The binder covers a largely nonpolar patch on a bacterial recombinase family protein, made up of one face of a helix, the loop leading into it and a nearby strand. The binder is a nanobody, numbered sequentially along its chain. Every structure and outcome here is computed, with each effect judged by how a prediction model rates the interface and nothing measured in a laboratory.

Target sequence: MLKYFIYCRKSTEEEERQILSIEAQLTELREYANREGLLIINEFTESKTAKEPGRPVFNQMVSEIEQGSAQDILAWNPDRLVRNSVDGGKIIYLVATGKIQSLKFPTLSK

Starting nanobody: QVQLVETGGGLVQAGGSLRLSCAASGNSISDYTVGWYRQAPGKQRELVAAIFSSGSTIYADSVQGRFTISRDNAKNAVYLQMNSLTPEDTAVYFCNAIRFAGAGSSRVANYWGQGTQVTVSS

In silico complex, binder last:
């Protein structure tokens, strides 16, 4: 059975467009995981701040994947996970080296 | 189902340029994220550059400004233009193609090429 982490983050520019809150994202992802029978090991949320440097919660999640705690990530869409060059590079490296076996985005149709 | 073949490696003097090609067969890689990786003897494989299906690109800090990744979907190929090469760029360069899974339960697709040697002499 594959072990999943949930990762949620709110974009700084999405507040004006009434985009889903972190709580709403978590609710949708938990319901998806329940319907699909996914084993959720932990949930990681990255809150917006006015001057938040980097992504410490994302980095913690990546570290736990590298240690073998989980092999899979469930996130709302790719923009939440692979938006910038640094984070995208870490994720594709983990997929390429076999540390991540599944990357699920319920908003993707394919 | 996807086979990747790297070409274009070789010996070059410092300051020179090389263009690597990653040709795909078996299936289209137009919706794949394609990356170039390199591995020097005794070191771990590291990501050099990647191009997403959207056309967005990323680069390692050590190659930023010197290397350019590009995609030609008509030829089912991805390229790495390497300029201003230094001996520290000496490594085997590998092509990797990944397709992320959407809704459903499919695993990611993940394919590697066999690598091409790049040697930069002083």
């Amino acid at each position: 059975m594959l072990k999943y982490f949930i990762y949620c983050r709110k974009s700084t520019e999405e507040e004006e467009r009434q985009i889903l809150s972190i709580e709403a994202q978590l609710t949708e992802l938990r319901e998806y995981a329940n319907r699909e029978g996914l084993l959720i090991i932990n949930e990681f949320t990255e809150s917006k701040t006015a001057k938040e440097p980097g992504r410490p919660v994302f980095n913690q999640m990546v570290s736990e994947i590298e240690q073998g705690s989980a092999q899979d990530i469930l996130a709302w869409n790719p923009d939440r996970l692979v938006r910038n060059s640094v984070d995208g590079g870490k994720i594709i490296y983990l997929v390429a080296t076999g540390k991540i076996q599944s990357l699920k985005f319920p908003t993707l149709s394919k | 189902q996807v086979q990747l073949v790297e070409t274009g490696g070789g010996l070059v003097q410092a300051g020179g340029s090389l263009r690597l090609s990653c040709a795909a067969s078996g299936n289209s890689i137009s919706d794949y994220t394609v990356g170039w990786y390199r591995q020097a003897p005794g070191k771990q494989r590291e990501l050099v550059a990647a191009i997403f299906s959207s056309g967005s690109t990323i680069y390692a800090d050590s190659v930023q400004g010197r290397f350019t990744i590009s995609r030609d979907n008509a030829k089912n190929a991805v390229y790495l233009q390497m300029n201003s090469l230094t001996p520290e760029d000496t490594a085997v360069y590998f092509c990797n193609a990944i397709r992320f899974a959407g809704a459903g339960s499919s695993r990611v697709a993940n394919y590697w090429g066999q690598g091409t040697q790049v040697t930069v002499s002083s």

At the outset, the binder's Thr33 in CDR1, Phe52 in CDR2 and Ile98 in CDR3 gather around Ile92 of the target helix. Further along that helix, the binder's Asn110 and framework residues Tyr37, Arg45 and Trp112 meet the target's Tyr93, Val95 and Ala96. All changes are made in the binder, and each variant is built on and compared with the current lead, initially this starting design.

The first variant changes CDR3, with tryptophan in place of Ile98, tyrosine in place of both Ala103 and Ser105, and asparagine in place of Ser106. It ranks far lower, and the model cannot place it reliably. Ile98 had rested against the target's Ile92 and Val95, where a bulky indole may not fit, but the other changes could also be responsible.

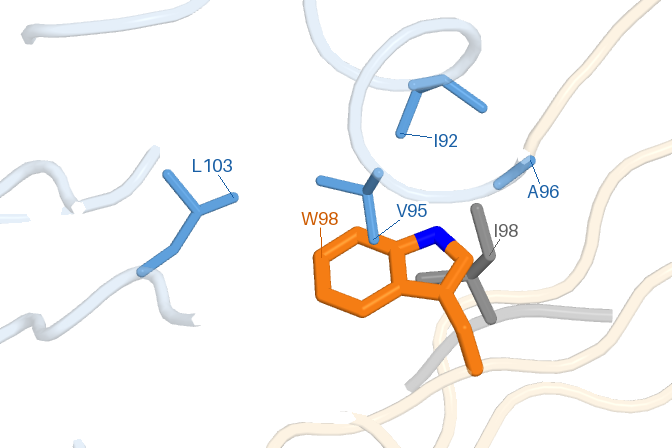
Tryptophan (orange) in place of the binder's Ile98 (gray), with the target's Ile92, Val95, Ala96 and Leu103 (blue). Here and below, any dashes link polar atoms that lie close in one sampled model; the discussion ignores those that don't recur across predictions.

Glycine in place of Ile98, on its own, brings a large predicted loss. No dependable binding arrangement emerges. Glycine removes the side chain that covered the target's Ile92 and Val95 and loosens the backbone, so it probably costs both hydrophobic packing and support for the loop.

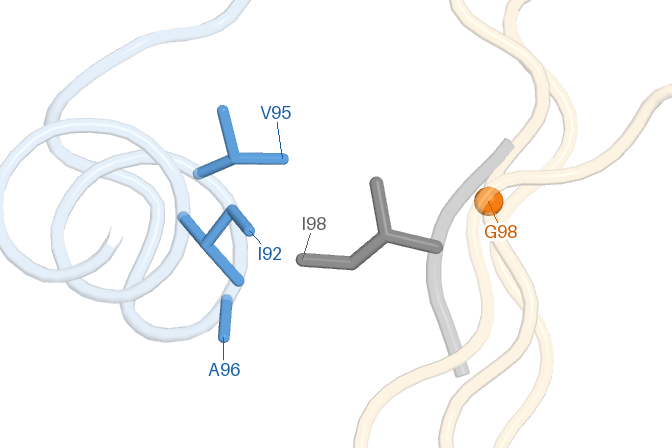
Glycine in place of Ile98, near the target's Ile92, Val95 and Ala96.

With valine in place of both Asn96 and Ile98, leucine in place of Ala101 and methionine in place of Gly102, the modelled interaction gets weaker. The binder's placement is again uncertain. Of these CDR3 residues only Ile98 had made substantial contact, so shortening it is a plausible, though unproven, cause.

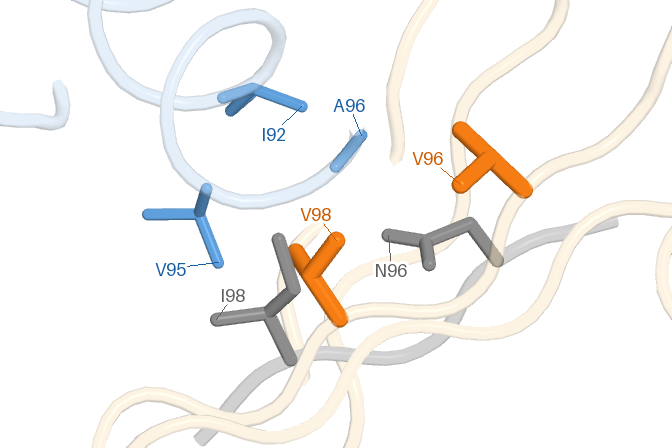
Valine in place of Ile98 and Asn96, beside the target's Ile92, Val95 and Ala96.

Tryptophan in place of Phe52, together with proline in place of Ala101, ranks higher. Phe52 had leaned on the target's Ile92. The larger indole keeps that contact, spreads over the target's Val82, Arg83, Asn84 and Gly88, and hydrogen bonds to the backbone of Val82, which a phenyl ring cannot do. Pro101 settles against the target's Leu103 and may stiffen CDR3. The binder's Ser56 also gains a hydrogen bond to the target's Asn84, while its Leu47 and Ile58 lose some packing. Both changes pass into the new lead, with their separate contributions unresolved.

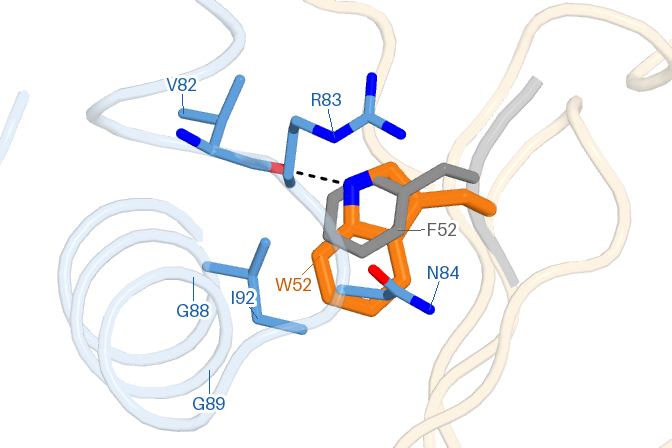
Tryptophan in place of Phe52, with the target's Val82, Arg83, Asn84, Gly88 and Ile92.

A variant with valine in place of Ile98 and alanine in place of Ser106 is much less likely to bind, by the model. It has no convincing docked position. Ser106 had only grazed the target strand, whereas Ile98 lay against the target's Ile92, Val95 and Ala96. Even the removal of one carbon may matter there, although the valine is not tested alone.

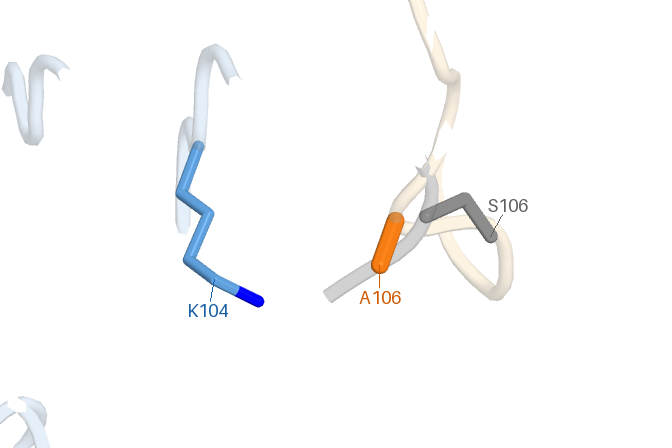
Alanine in place of Ser106, overlaid on the current lead's pose near the target's Lys104.

Leucine in place of Thr57 and histidine in place of Ile58, both in CDR2, are predicted to destabilize the complex. Position 57 makes no lasting contact with either side chain. His58 gains packing on the target's Gly89, but the binder's Phe100 loses the target's Ile92. A new contact at the rim may thus come at the expense of a more central one.

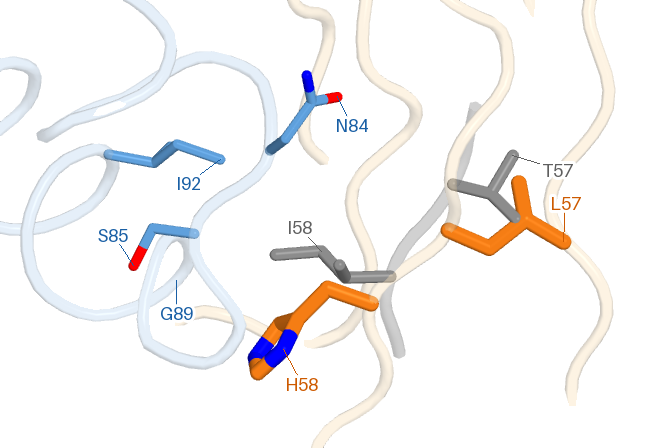
Histidine in place of Ile58 and leucine in place of Thr57, near the target's Asn84, Ser85, Gly89 and Ile92.

Lysine in place of Gly102 leaves the ranking about the same. Like the glycine, it merely brushes the target's Leu108, suggesting that this CDR3 position is exposed enough to accept a long, charged chain. Contacts appear elsewhere, including a backbone hydrogen bond between the binder's Ser106 and the target's Leu103, but they bring no net benefit and the lysine is not kept.

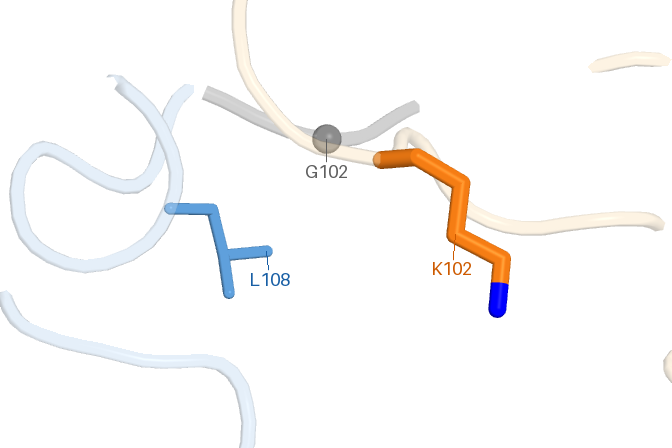
Lysine in place of Gly102, beside the target's Leu108.

Serine in place of Trp52 and leucine in place of Asn110 make the modelled interaction much weaker. The model finds no trustworthy arrangement. Serine is too small to reproduce the indole's broad contact, and leucine cannot supply the side-chain hydrogen bonding that tied Asn110 to the target backbone at Val95 and Ala96. Either loss could contribute.

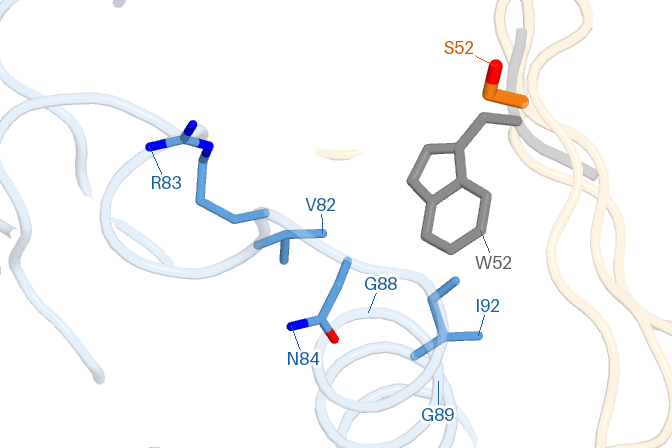
Serine in place of Trp52, facing the target's Val82, Asn84, Gly88 and Ile92.

Another variant has glutamate in place of Trp52, glutamine in place of both Gly104 and Val108, and asparagine in place of Arg107. The result is a predicted loss. Glu52 makes no lasting contact, and the binder's Ser56 lets go of the target's Asn84. Gln108 trades nonpolar packing on the target's Val95 and Leu103 for a backbone hydrogen bond to its Gln101. Positions 104 and 107 stay clear of the target, so the lost packing is the likelier explanation.

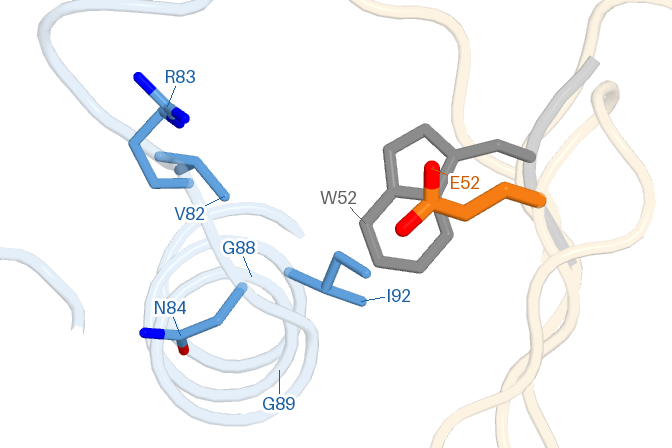
Glutamate in place of Trp52, with the target's Val82, Arg83, Asn84 and Ile92.

Combining valine in place of Ile58, isoleucine in place of Ser106, and leucine in place of both Pro101 and Val108 ranks far lower. Pro101 and Val108 had both touched the target's Leu103, and enlarging them together might crowd the strand. With no reliable structure for the variant, the contacts cannot single out a cause.

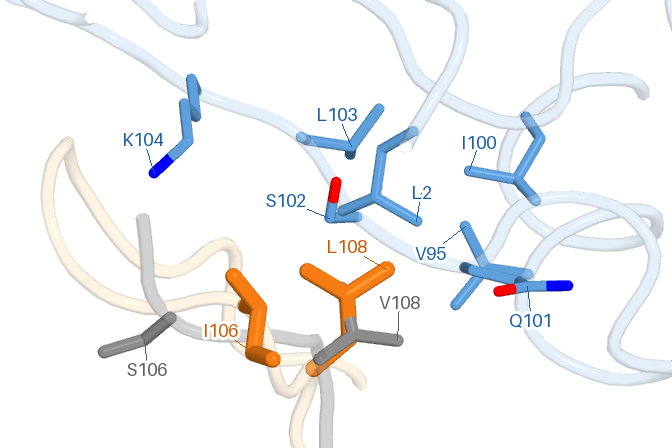
Leucine in place of Val108 and isoleucine in place of Ser106, near the target's Val95, Ser102, Leu103 and Lys104.

Phenylalanine in place of Trp52, restoring the starting residue, is less likely to bind, by the model. The smaller ring still meets the target's Val82, Arg83 and Ile92, but loses the backbone hydrogen bond and the packing on Asn84 and Gly88. The binder's Ile98 and Phe100 also slip off the target's Ile92. Because Pro101 remains, this comparison isolates a predicted benefit of the tryptophan itself.

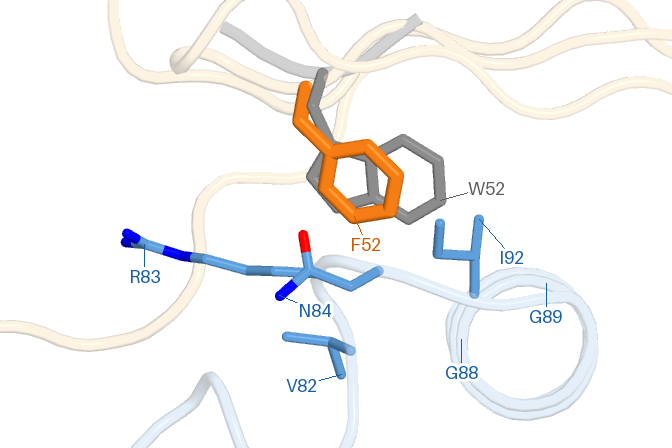
Phenylalanine in place of Trp52, beside the target's Val82, Arg83, Asn84, Gly88 and Ile92.

Alanine in place of Ser56, serine in place of Thr57, arginine in place of Gly104 and glycine in place of Asn110 are predicted to destabilize the complex severely. The binder's position becomes uncertain. Thr57 and Gly104 had no regular partners, so suspicion falls on the removal of the hydrogen-bonding groups of Ser56 and Asn110, which had engaged the target's Asn84 and its helix backbone, respectively.

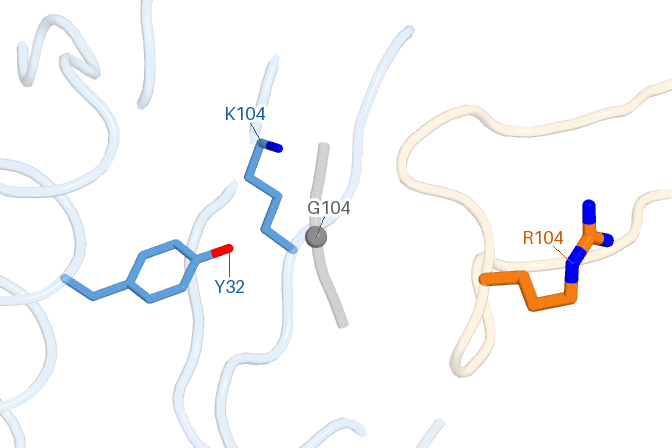
Arginine in place of Gly104, overlaid on the current lead's pose near the target's Tyr32 and Lys104.

With serine in place of Trp52 and leucine in place of Ile58, the design ranks lower. Leu58 reaches the target's Ser85, but Ser52 holds no steady contact and the binder's Ser56 detaches from the target's Asn84. The extra packing at the edge apparently cannot make up for the missing indole.

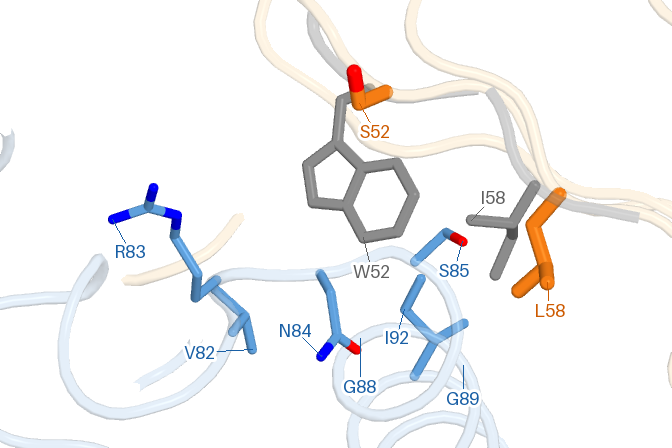
Serine in place of Trp52 and leucine in place of Ile58, near the target's Val82, Asn84, Ser85 and Ile92.

Tyrosine in place of Phe100 gives a large predicted loss. The model no longer settles on a binding arrangement. Phe100, in CDR3, had sat among the target's Val82, Ile92 and Leu103. Tyrosine adds only a hydroxyl, but in such nonpolar surroundings that group may lack both room and a hydrogen-bond partner.

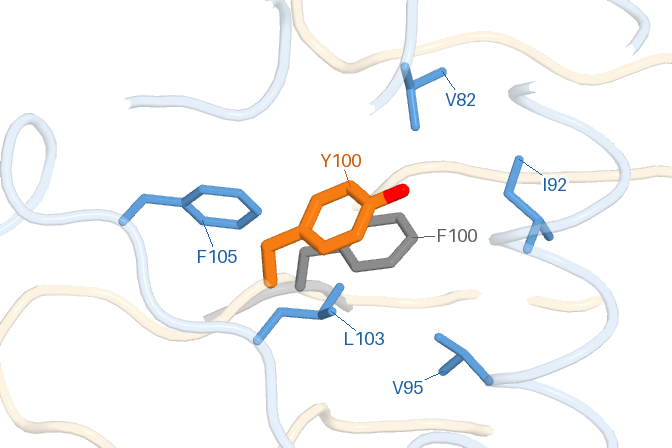
Tyrosine in place of Phe100, among the target's Val82, Ile92, Leu103 and Phe105.

When leucine in place of Val108 is the only change, the modelled interaction gets stronger. Valine had touched the target's Val95 and Leu103. Leucine keeps Val95 and extends to Ser102, while the binder's Pro101 gains packing on the target's Phe105. The longer chain seems to fill the space between helix and strand better, so its earlier failure probably arose from the accompanying changes or their combination. This variant becomes the current lead.

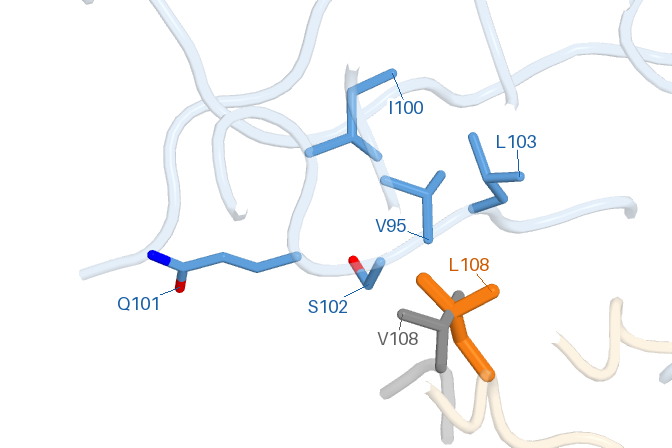
Leucine in place of Val108, with the target's Val95, Gln101, Ser102 and Leu103.

Valine in place of both Ser56 and Leu108 ranks lower. Val108 returns to its former contacts and gives up the target's Ser102. Val56, lacking a hydroxyl, loses the hydrogen bond to the target's Asn84 and scarcely reaches it. Undoing the leucine could account for the result, so the cost at position 56 is uncertain.

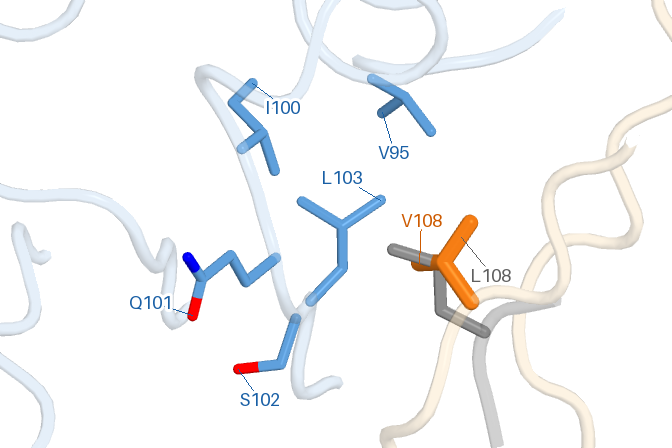
Valine in place of Leu108, beside the target's Val95, Ser102 and Leu103.

Serine in place of Phe100 makes binding far less likely, by the model. No credible placement is found. A small polar side chain would leave the target's Val82, Ile92 and Leu103 poorly covered. Taken with the tyrosine result, this suggests that the site favors a purely nonpolar occupant.

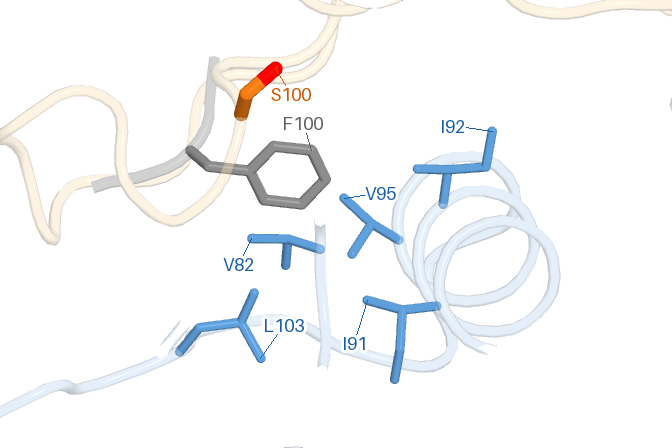
Serine in place of Phe100, overlaid on the current lead's pose near the target's Val82, Ile92 and Leu103.

Valine in place of Thr33, leucine in place of Phe100, serine in place of Gly102 and arginine in place of Ala103 together yield a predicted gain. Val33 keeps the contact with the target's Ile92 while exchanging a hydroxyl for a methyl, which should suit that greasy neighbor. Leu100 retains packing on the target's Val82 but less of its surroundings, so an aromatic ring appears dispensable. Ser102 and Arg103 only skim the target's Leu108. The contacts do not explain the gain, and no change can be credited alone. All are carried forward.

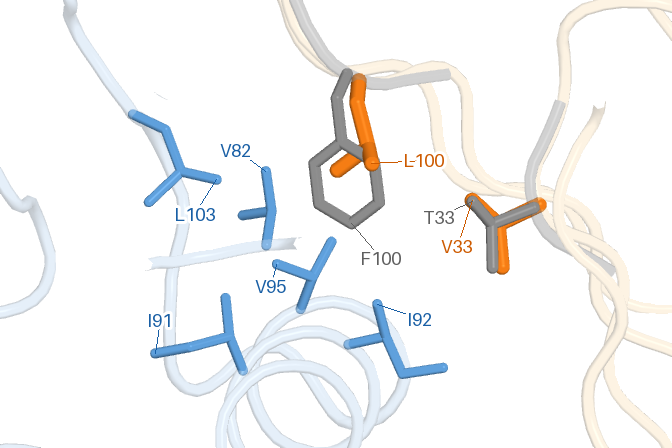
Leucine in place of Phe100 and valine in place of Thr33, near the target's Val82, Ile92 and Leu103.

This is the best design overall. It ranks far higher than the start, although the model is only moderately confident of its interface.

Final nanobody: QVQLVETGGGLVQAGGSLRLSCAASGNSISDYVVGWYRQAPGKQRELVAAIWSSGSTIYADSVQGRFTISRDNAKNAVYLQMNSLTPEDTAVYFCNAIRLPSRGSSRLANYWGQGTQVTVSS

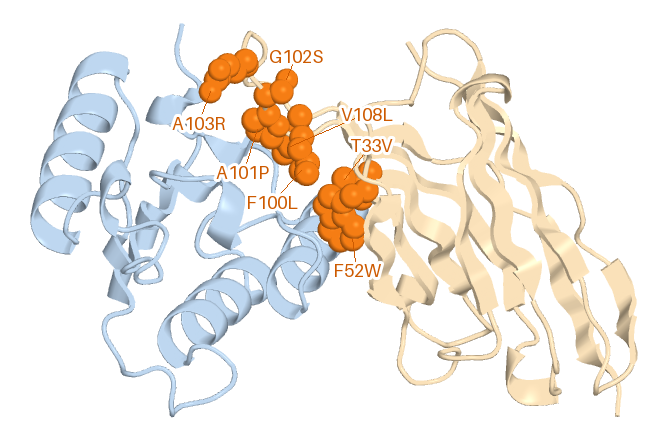
The final complex, with the target pale blue, the binder pale orange and side chains that differ from the start as orange spheres.

For this target, the predictions favor close nonpolar packing around Ile92 and Val95, bordered by hydrogen bonds to its backbone. In the binder, they favor tryptophan at 52, which both covers the helix and bonds to the target's Val82, and isoleucine at 98, where every variant with a replacement ranks lower. Leucine at 108 bridges helix and strand, and position 100 suits a sizeable hydrophobic side chain such as leucine or phenylalanine. Val33 and Pro101 add packing, though neither is tested alone.

The binder's Asn110 and Trp112 bond to the backbone at the end of the helix, supported by Tyr37 and Arg45. These contacts persist from start to finish, but their individual worth is not isolated. The predictions argue against small or charged residues at 52, shrinking Ile98, a hydroxyl at 100, removing the amide of Asn110, and gaining contacts at the rim at the expense of central packing.